# Side-chain replacements in a minibinder against a Rhodospirillales cAMP-binding protein

The target was a cAMP-binding protein from Rhodospirillales.

Target sequence: MSSKVMDRQVFAAGQIIFREGKPGGAAYVVQEGSVEIYKATGGEEVVLGHIEPGGLFGELSLIDDAPRMASARARDRTVVIAISRRQFEYKLNESDRFIRAILRILLSNYRQITRRSVKLEAQLRKHGIPIED

Starting binder sequence: PSPEMREDRILVPALLRRTLQEIWRRLGPGEAERRANRLRRQLTGALVEYLSREDQEEFLERLQREFAGDPRLARFADELAASVRAAN

Modelled complex:
Amino acid sequence: MSSKVMDRQVFAAGQIIFREGKPGGAAYVVQEGSVEIYKATGGEEVVLGHIEPGGLFGELSLIDDAPRMASARARDRTVVIAISRRQFEYKLNESDRFIRAILRILLSNYRQITRRSVKLEAQLRKHGIPIED
Amino acid sequence: PSPEMREDRILVPALLRRTLQEIWRRLGPGEAERRANRLRRQLTGALVEYLSREDQEEFLERLQREFAGDPRLARFADELAASVRAAN
């Protein structure tokens, strides 16, 4: 097992951090710079949002093994902290009681919000109704 | 204590920020307010149960610093701080 729970990584402007459809394995927190989240739709890139310092992205990797739902790239020189799902799970088991309690509260709330929205989106798509991001 | 334990404090504010942003993005205003208030109460309980008052203040001050750049996040951090102090 790696001795390091979180790892600092630096990306140049325009550099891809991860691509839609690829296996996920880490979440990231932006320390410096900014990250653009986007998807390919109809041969064009659609920007879904930007992640500023202190922001978390790729967080579904902390919940499950699903493929990346969107691509992420550095807009400018960007420093991130990477947290793998396996290292995160190890940390949950070895962290003090406060950290464990807080993370469980946050993950529970996040799963409830995300799961509900995904189900609704799937239902609307099945019936041909457009969904706004 | 290992450096890893100190760096947990990067992940907690980031995950809280993301969770609040999703609450506000995905839910209508009334439901978002209720969900954010419930989250605040849950966090208050954990802070009061597991941390000394000194450590509560350290956590809250760090969170307020991390959230200062966004008015809505900053308000949540301030309300959490008020909630924790009132519970003591």
């Amino acid at each position: 097992m790696s001795s390091k729970v979180m790892d600092r990584q630096v990306f140049a402007a325009g550099q891809i951090i991860f691509r839609e459809g690829k296996p996920g394995g880490a979440a990231y927190v932006v320390q410096e710079g900014s990250v653009e989240i986007y998807k390919a739709t109809g041969g064009e890139e659609v920007v879904l949002g930007h992640i500023e310092p202190g922001g978390l992205f790729g967080e579904l990797s902390l919940i499950d093994d699903a493929p990346r739902m969107a691509s992420a790239r550095a807009r400018d020189r960007t420093v991130v902290i990477a947290i793998s799902r396996r290292q995160f799970e190890y940390k949950l088991n070895e962290s003090d009681r406060f950290i464990r309690a807080i993370l469980r509260i946050l993950l529970s709330n996040y799963r409830q919000i995300t799961r509900r929205s995904v189900k609704l989106e799937a239902q609307l798509r099945k019936h041909g109704i457009p969904i706004e991001d | 204590p290992s450096p890893e334990m100190r760096e947990d404090r990067i992940l907690v504010p980031a995950l809280l920020r993301r969770t609040l942003q999703e609450i506000w993005r995905r839910l209508g205003p009334g439901e978002a307010e209720r969900r954010a208030n419930r989250l605040r109460r849950q966090l208050t309980g954990a802070l009061v149960e597991y941390l000394s008052r000194e450590d509560q203040e350290e956590f809250l001050e760090r969170l307020q610093r991390e959230f200062a750049g966004d008015p809505r996040l900053a308000r949540f951090a301030d309300e959490l701080a008020a909630s924790v102090r009132a519970a003591n």

All structures and outcomes described here were computed predictions rather than measurements.

## The hydrophobic face of the first helix

Trial 1 put phenylalanine in place of Ile10, leucine in place of Ile23 and tyrosine in place of Leu47 in the binder. The original residues touched target Val29, Ile113 and Phe98, respectively. Our calculations indicated that these replacements probably disfavored complex formation, so the starting design remained the template for further trials. Each position kept its partner and Tyr47 added target Ile102, but binder Leu27 and Arg35 lost target Ile113, a possible cost.

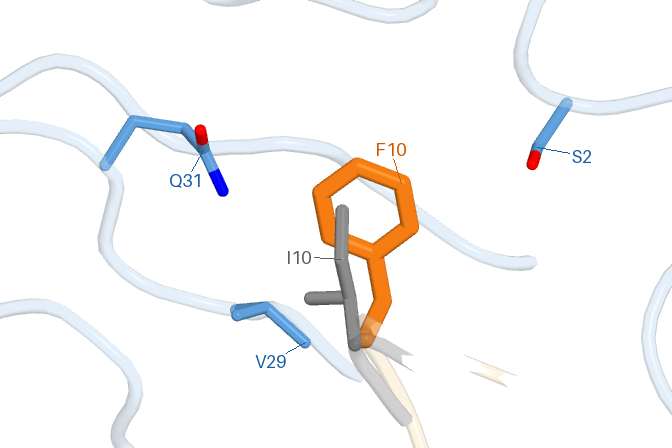
Phenylalanine in place of binder Ile10 near target Val29 and Gln31, with the old side chain gray, the new one orange and target residues blue. In every panel, a dashed line is a polar contact in that particular model; the text counts only contacts that most of the models share.

Trial 2 put phenylalanine in place of binder Leu15, which lay against target Leu56, Leu106 and Leu107. With this replacement, predicted affinity rose sharply, and the variant became the template. Phe15 kept those partners and also reached target Phe88 and Tyr110. The larger ring probably filled a hydrophobic pocket with aromatic walls that leucine had only partly occupied.

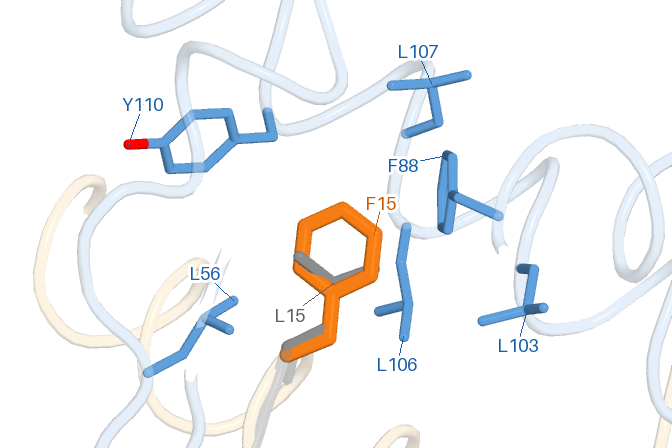
Phenylalanine in place of binder Leu15, with target Leu56, Phe88, Leu106, Leu107 and Tyr110.

Trial 3 introduced tryptophan in place of Ala14, glutamate in place of Phe15 and leucine in place of Thr19. Binder Ala14 had touched target Val29, Phe15 the hydrophobic pocket, and Thr19 target Tyr110. Modelled binding deteriorated greatly versus the template. The pose shifted, with Trp14 meeting target Gly55 and Leu56 and Leu19 adding target Leu106 and Asn109. Glu15 lost the pocket contacts and lay near target Glu59, suggesting both lost packing and charge repulsion, although its effect was not isolated.

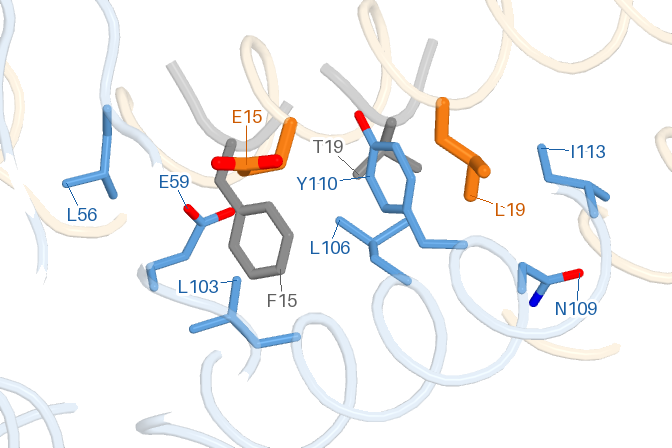
Glutamate in place of binder Phe15 and leucine in place of Thr19, with target Leu56, Glu59, Leu106 and Tyr110.

Trial 4 tested phenylalanine in place of binder Leu11, which contacted target Ile83, Phe88, Lys91 and Leu103. The binder bearing it was predicted to engage the target less tightly than the template did. The ring gained target Leu56 and Leu62 but gave up Lys91, and binder Arg26 lost its packing against target Ser117. These exchanges did not clearly explain the decline.

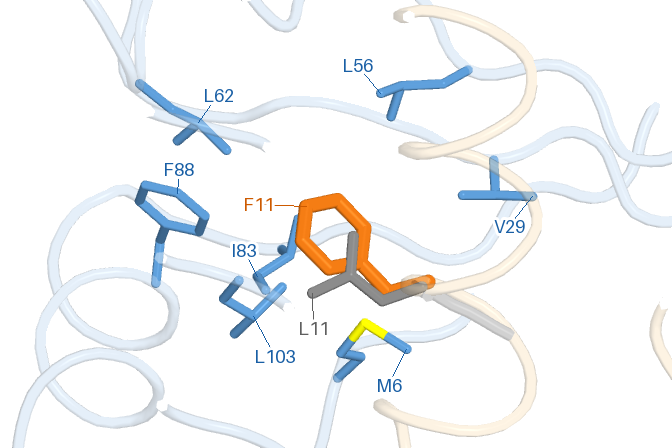
Phenylalanine in place of binder Leu11, with target Leu56, Leu62, Ile83 and Phe88.

Trial 5 combined phenylalanine in place of Leu11 with leucine in place of Arg9 and phenylalanine in place of Tyr50. Binder Leu11 had the partners just described, Arg9 had no stable partner, and Tyr50 rested on target Arg97, Phe98 and Ala101. Our calculations indicated that the combination favored complex formation, and it became the template. Phe11 packed as in trial 4 and also reached target Met6, whose backbone gained a hydrogen bond from binder Glu7. Leu9 stayed off the target, and Phe50 kept tyrosine's partners. Because Phe11 alone had been unfavorable, the gain apparently required one or both accompanying replacements.

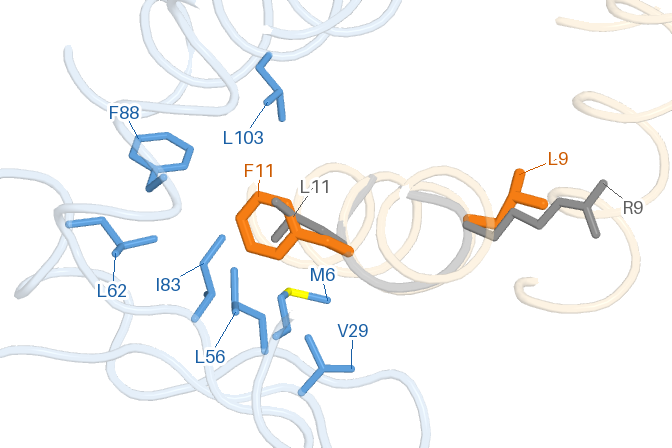
Phenylalanine in place of binder Leu11 and leucine in place of Arg9, with target Met6, Leu56, Leu62 and Phe88.

## The polar rim and the adjoining core

Trial 6 put lysine in place of Ile10, threonine in place of Ile23 and glutamine in place of Glu31. Binder Ile10 had touched target Val29 and Gln31, Ile23 had met target Ile113, and Glu31 had formed a salt bridge with target Arg116. When these replacements entered the binder, predicted affinity fell. The new side chains only grazed those partners, and the loss of nonpolar packing by the isoleucines was a plausible cause.

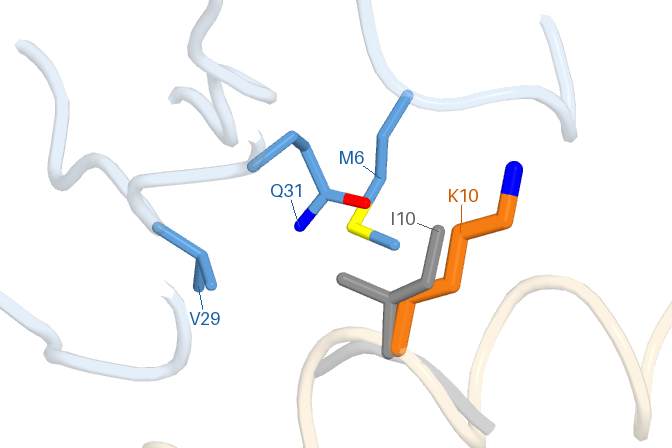
Lysine in place of binder Ile10, with target Met6, Val29 and Gln31.

Trial 7 introduced histidine in place of Glu22, lysine in place of Arg26, proline in place of Arg35 and glutamate in place of Leu51. Binder Glu22 had contacted target Tyr110; Arg26, target Ile113, Thr114 and Ser117; Arg35, target Ile113; and Leu51, target Phe98. Modelled binding held steady versus the template, which was retained. His22 formed hydrogen bonds to target Thr114 and the Tyr110 backbone, and Pro35 kept target Ile113. Lys26 lacked arginine's hydrogen bond to target Ser117, and Glu51 left the interface, so gains and losses may have cancelled.

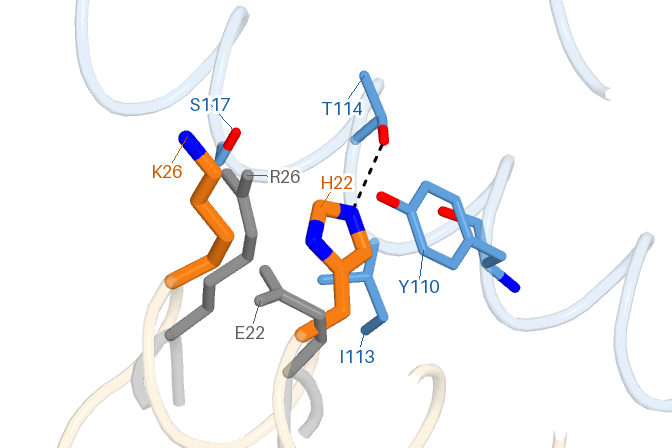
Lysine in place of binder Arg26 and histidine in place of Glu22, with target Tyr110, Ile113, Thr114 and Ser117.

Trial 8 put glutamine in place of Ile10, tyrosine in place of Glu22 and asparagine in place of Arg26. Binder Ile10 had lain on target Val29 and Gln31, while the other two covered target Tyr110, Ile113, Thr114 and Ser117. This binder was predicted to engage the target far less tightly than the template did. Tyr22 gained a hydrogen bond to target Thr114, but Gln10 made no lasting contact and the short Asn26 reached only target Ile113. Binder Phe11 and Phe15 also lost some partners, suggesting that changes at the rim had disturbed the core.

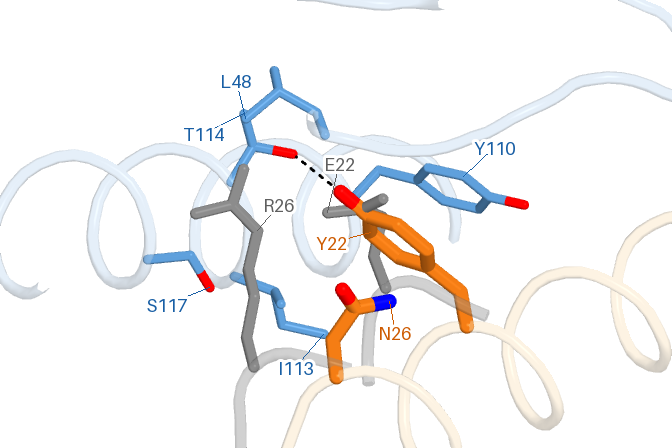
Tyrosine in place of binder Glu22 and asparagine in place of Arg26, with target Tyr110, Ile113, Thr114 and Ser117.

Trial 9 introduced asparagine in place of Phe15, valine in place of Leu27 and glutamine in place of Leu47. Binder Phe15 had filled the pocket, Leu27 had touched target Ile113, and Leu47 target Phe98. Our calculations indicated that the set strongly disfavored complex formation. No reliable pose emerged from which to read contacts. Placing polar amides against two hydrophobic patches was a likely cause.

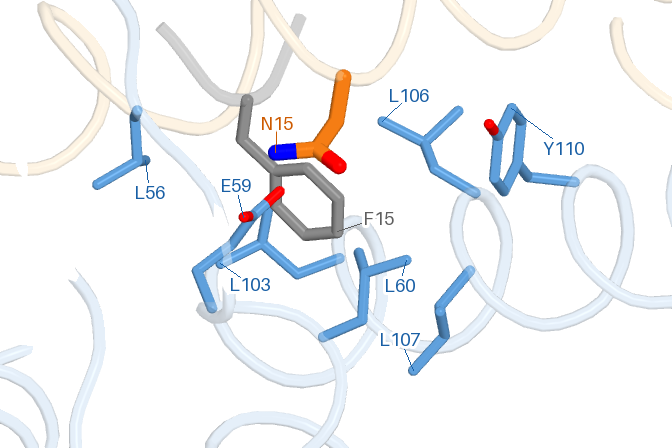
Asparagine in place of binder Phe15, with target Leu56, Leu106, Leu107 and Tyr110.

Trial 10 tested methionine in place of binder Arg18, which lay on target Leu56 and formed a salt bridge with target Glu59. With this replacement, predicted affinity fell. Met18 still touched both residues and added target Tyr110, but it could not pair with the carboxylate, and binder Arg17 lost its hydrogen bond to the target Gly54 backbone. The positive charge therefore seemed to supply something that packing alone did not.

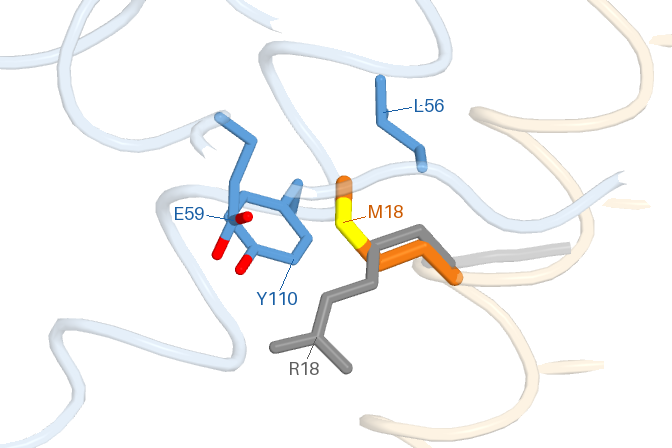
Methionine in place of binder Arg18, with target Leu56, Glu59 and Tyr110.

## The second helix and its neighbors in the first

Trial 11 put glutamine in place of binder Glu31, the salt-bridge partner of target Arg116. Modelled binding held steady, and the template was kept. Gln31 formed a hydrogen bond to the same arginine, apparently an adequate substitute. This pointed to the isoleucine replacements as the likelier source of the decline in trial 6.

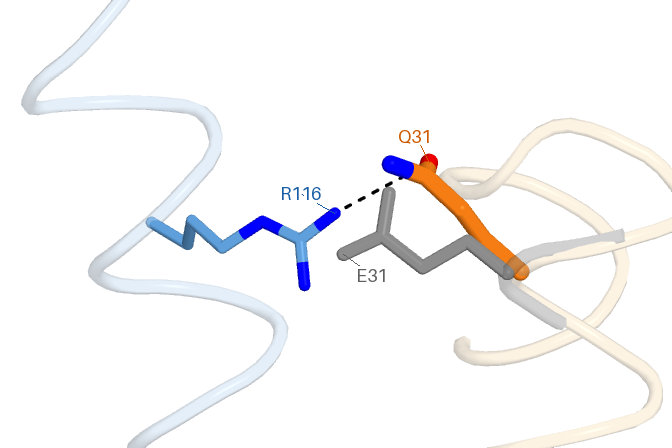
Glutamine in place of binder Glu31, with target Arg116.

Trial 12 tested valine in place of binder Arg35, which leaned on target Ile113. The resulting binder was predicted to engage the target about as tightly as the template did, and was not carried forward. Val35 only brushed target Asn109, suggesting that arginine's packing had contributed little.

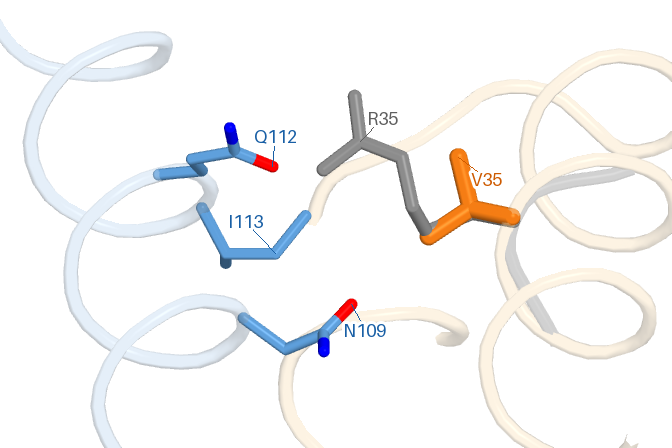
Valine in place of binder Arg35, with target Asn109, Gln112 and Ile113.

Trial 13 introduced phenylalanine in place of Pro13, methionine in place of both Leu27 and Leu47, and glutamine in place of Asn88. Binder Leu27 had touched target Ile113 and Leu47 target Phe98; the others had no stable partners. Our calculations indicated that the set favored complex formation, and it became the template. Met47 kept its partner, Met27 made only glancing contact, and Phe13 and Gln88 stayed off the target. Binder Val12 gained target Leu103, Arg18 gained target Tyr110, and Ile10 moved from target Val29 to Ile81. Removing proline may have let the first helix settle better, but no replacement was tested separately.

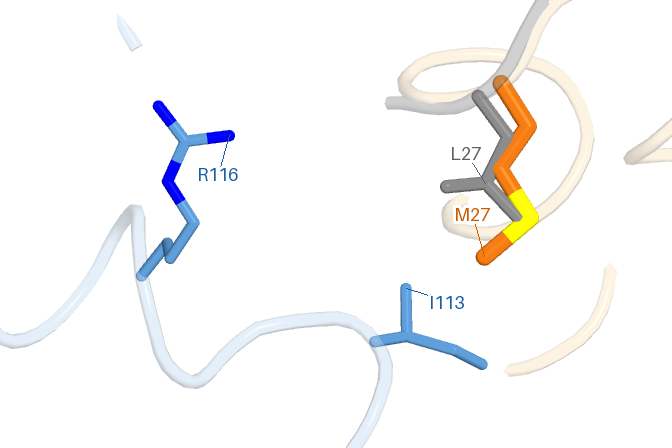
Methionine in place of binder Leu27, with target Ile113 and Arg116.

Trial 14 put proline in place of Glu7, aspartate in place of Leu16, tryptophan in place of Arg17 and glycine in place of Leu39. Binder Glu7 had touched target Met6, Leu16 target Leu106, and Arg17 the target Gly54 backbone, while Leu39 skimmed target Ile105, Leu106 and Asn109. With these replacements, predicted affinity fell steeply. The binder could not be placed with confidence. Proline and glycine can destabilize helices, and aspartate is poorly suited to a leucine surface, so several causes were plausible.

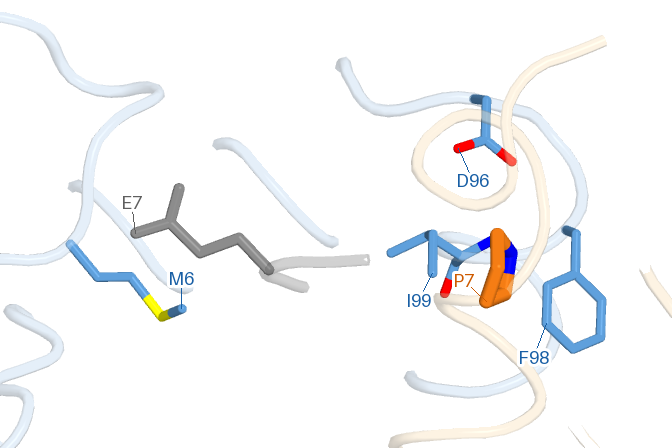
Proline in place of binder Glu7, with the variant overlaid on the template's pose near target Met6, Asp96, Phe98 and Ile99.

Trial 15 tested proline in place of binder Leu39, which lightly touched target Ile105, Leu106 and Asn109. Modelled binding held steady versus the template, which was retained. Pro39 packed against target Asn109, and binder Arg35 gained a hydrogen bond to that residue and contact with target Ile113. These additions may have offset proline's usual cost within a helix.

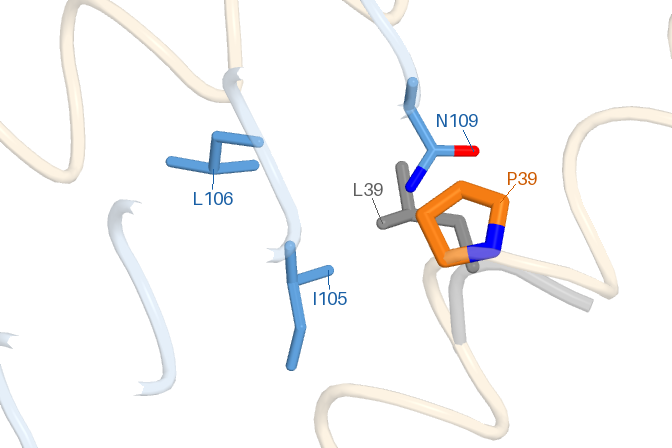
Proline in place of binder Leu39, with target Ile105, Leu106 and Asn109.

Trial 16 introduced leucine in place of Phe11, tyrosine in place of Arg18, valine in place of Gln42 and phenylalanine in place of Leu51. Binder Phe11 had occupied the patch around target Phe88, Arg18 had paired with target Glu59, Gln42 had hydrogen-bonded to target Asn109, and Leu51 had touched target Phe98. This binder was predicted to engage the target far less tightly than the template did. Leu11 lost target Leu56 and Leu62, Tyr18 exchanged the salt bridge for a hydrogen bond, Val42 kept only its packing against target Ile105, and Phe51 retained leucine's partner. Polar and nonpolar losses probably accumulated.

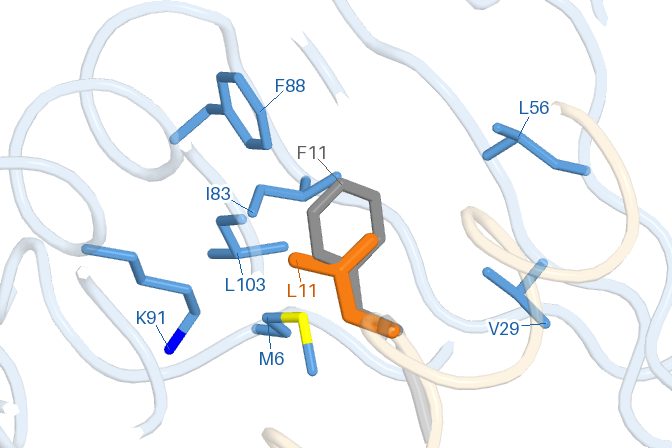
Leucine in place of binder Phe11, with target Met6, Leu56, Ile83, Phe88 and Lys91.

Trial 17 put phenylalanine in place of binder Ile23, which contacted target Ile113. Our calculations indicated that the replacement was neutral toward complex formation, and it was not adopted. Phe23 kept that contact and added target Asn109, but this surface probably offered no pocket to reward a larger ring.

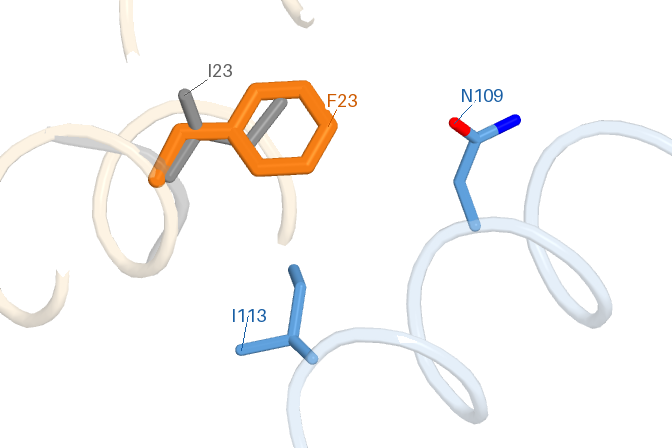
Phenylalanine in place of binder Ile23, with target Asn109 and Ile113.

## The interface as a whole

The best design came from trial 13 and also carried the replacements of trials 2 and 5. Its interface was modelled with confidence, and its predicted binding was far better than that of the starting design.

Final binder sequence: PSPEMREDLIFVFAFLRRTLQEIWRRMGPGEAERRANRLRRQLTGAMVEFLSREDQEEFLERLQREFAGDPRLARFADELAASVRAAQ

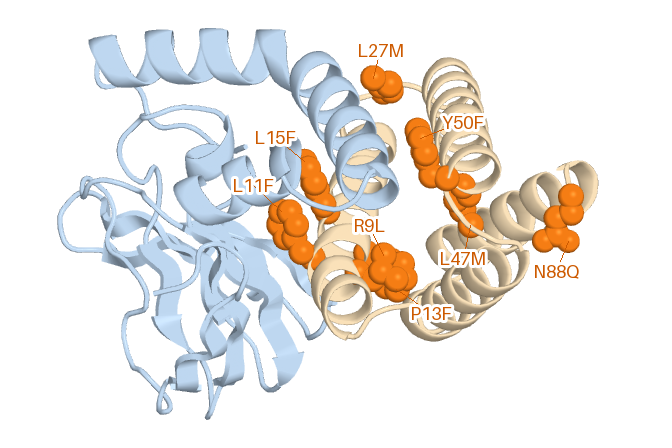
The final complex, with the target pale blue, the binder pale orange and side chains that differ from the start shown as orange spheres.

The predictions favored a binder helix with a hydrophobic face anchored by Phe15, whose ring lay among target Leu56, Phe88, Leu106, Leu107 and Tyr110. Binder Ile10, Val12, Leu16 and Ile23 extended this face, as did Phe11, which was favored only in combination. Binder Met47, Phe50, Leu51 and Phe59 formed a second nonpolar patch around target Phe98. At the rim, the predictions favored arginine at binder position 18, opposite target Glu59. Hydrogen bonds from binder Arg26 to target Ser117 and from binder Gln42 to target Asn109 persisted, although their value was never isolated. Binder positions 31, 35 and 39 tolerated the single replacements tried.

The predictions argued against removing the charge at binder position 18. On evidence from combined replacements, they also argued against polar or charged side chains on the binder's hydrophobic surfaces, especially at positions 10 and 15, and possibly at 16, 23 and 47.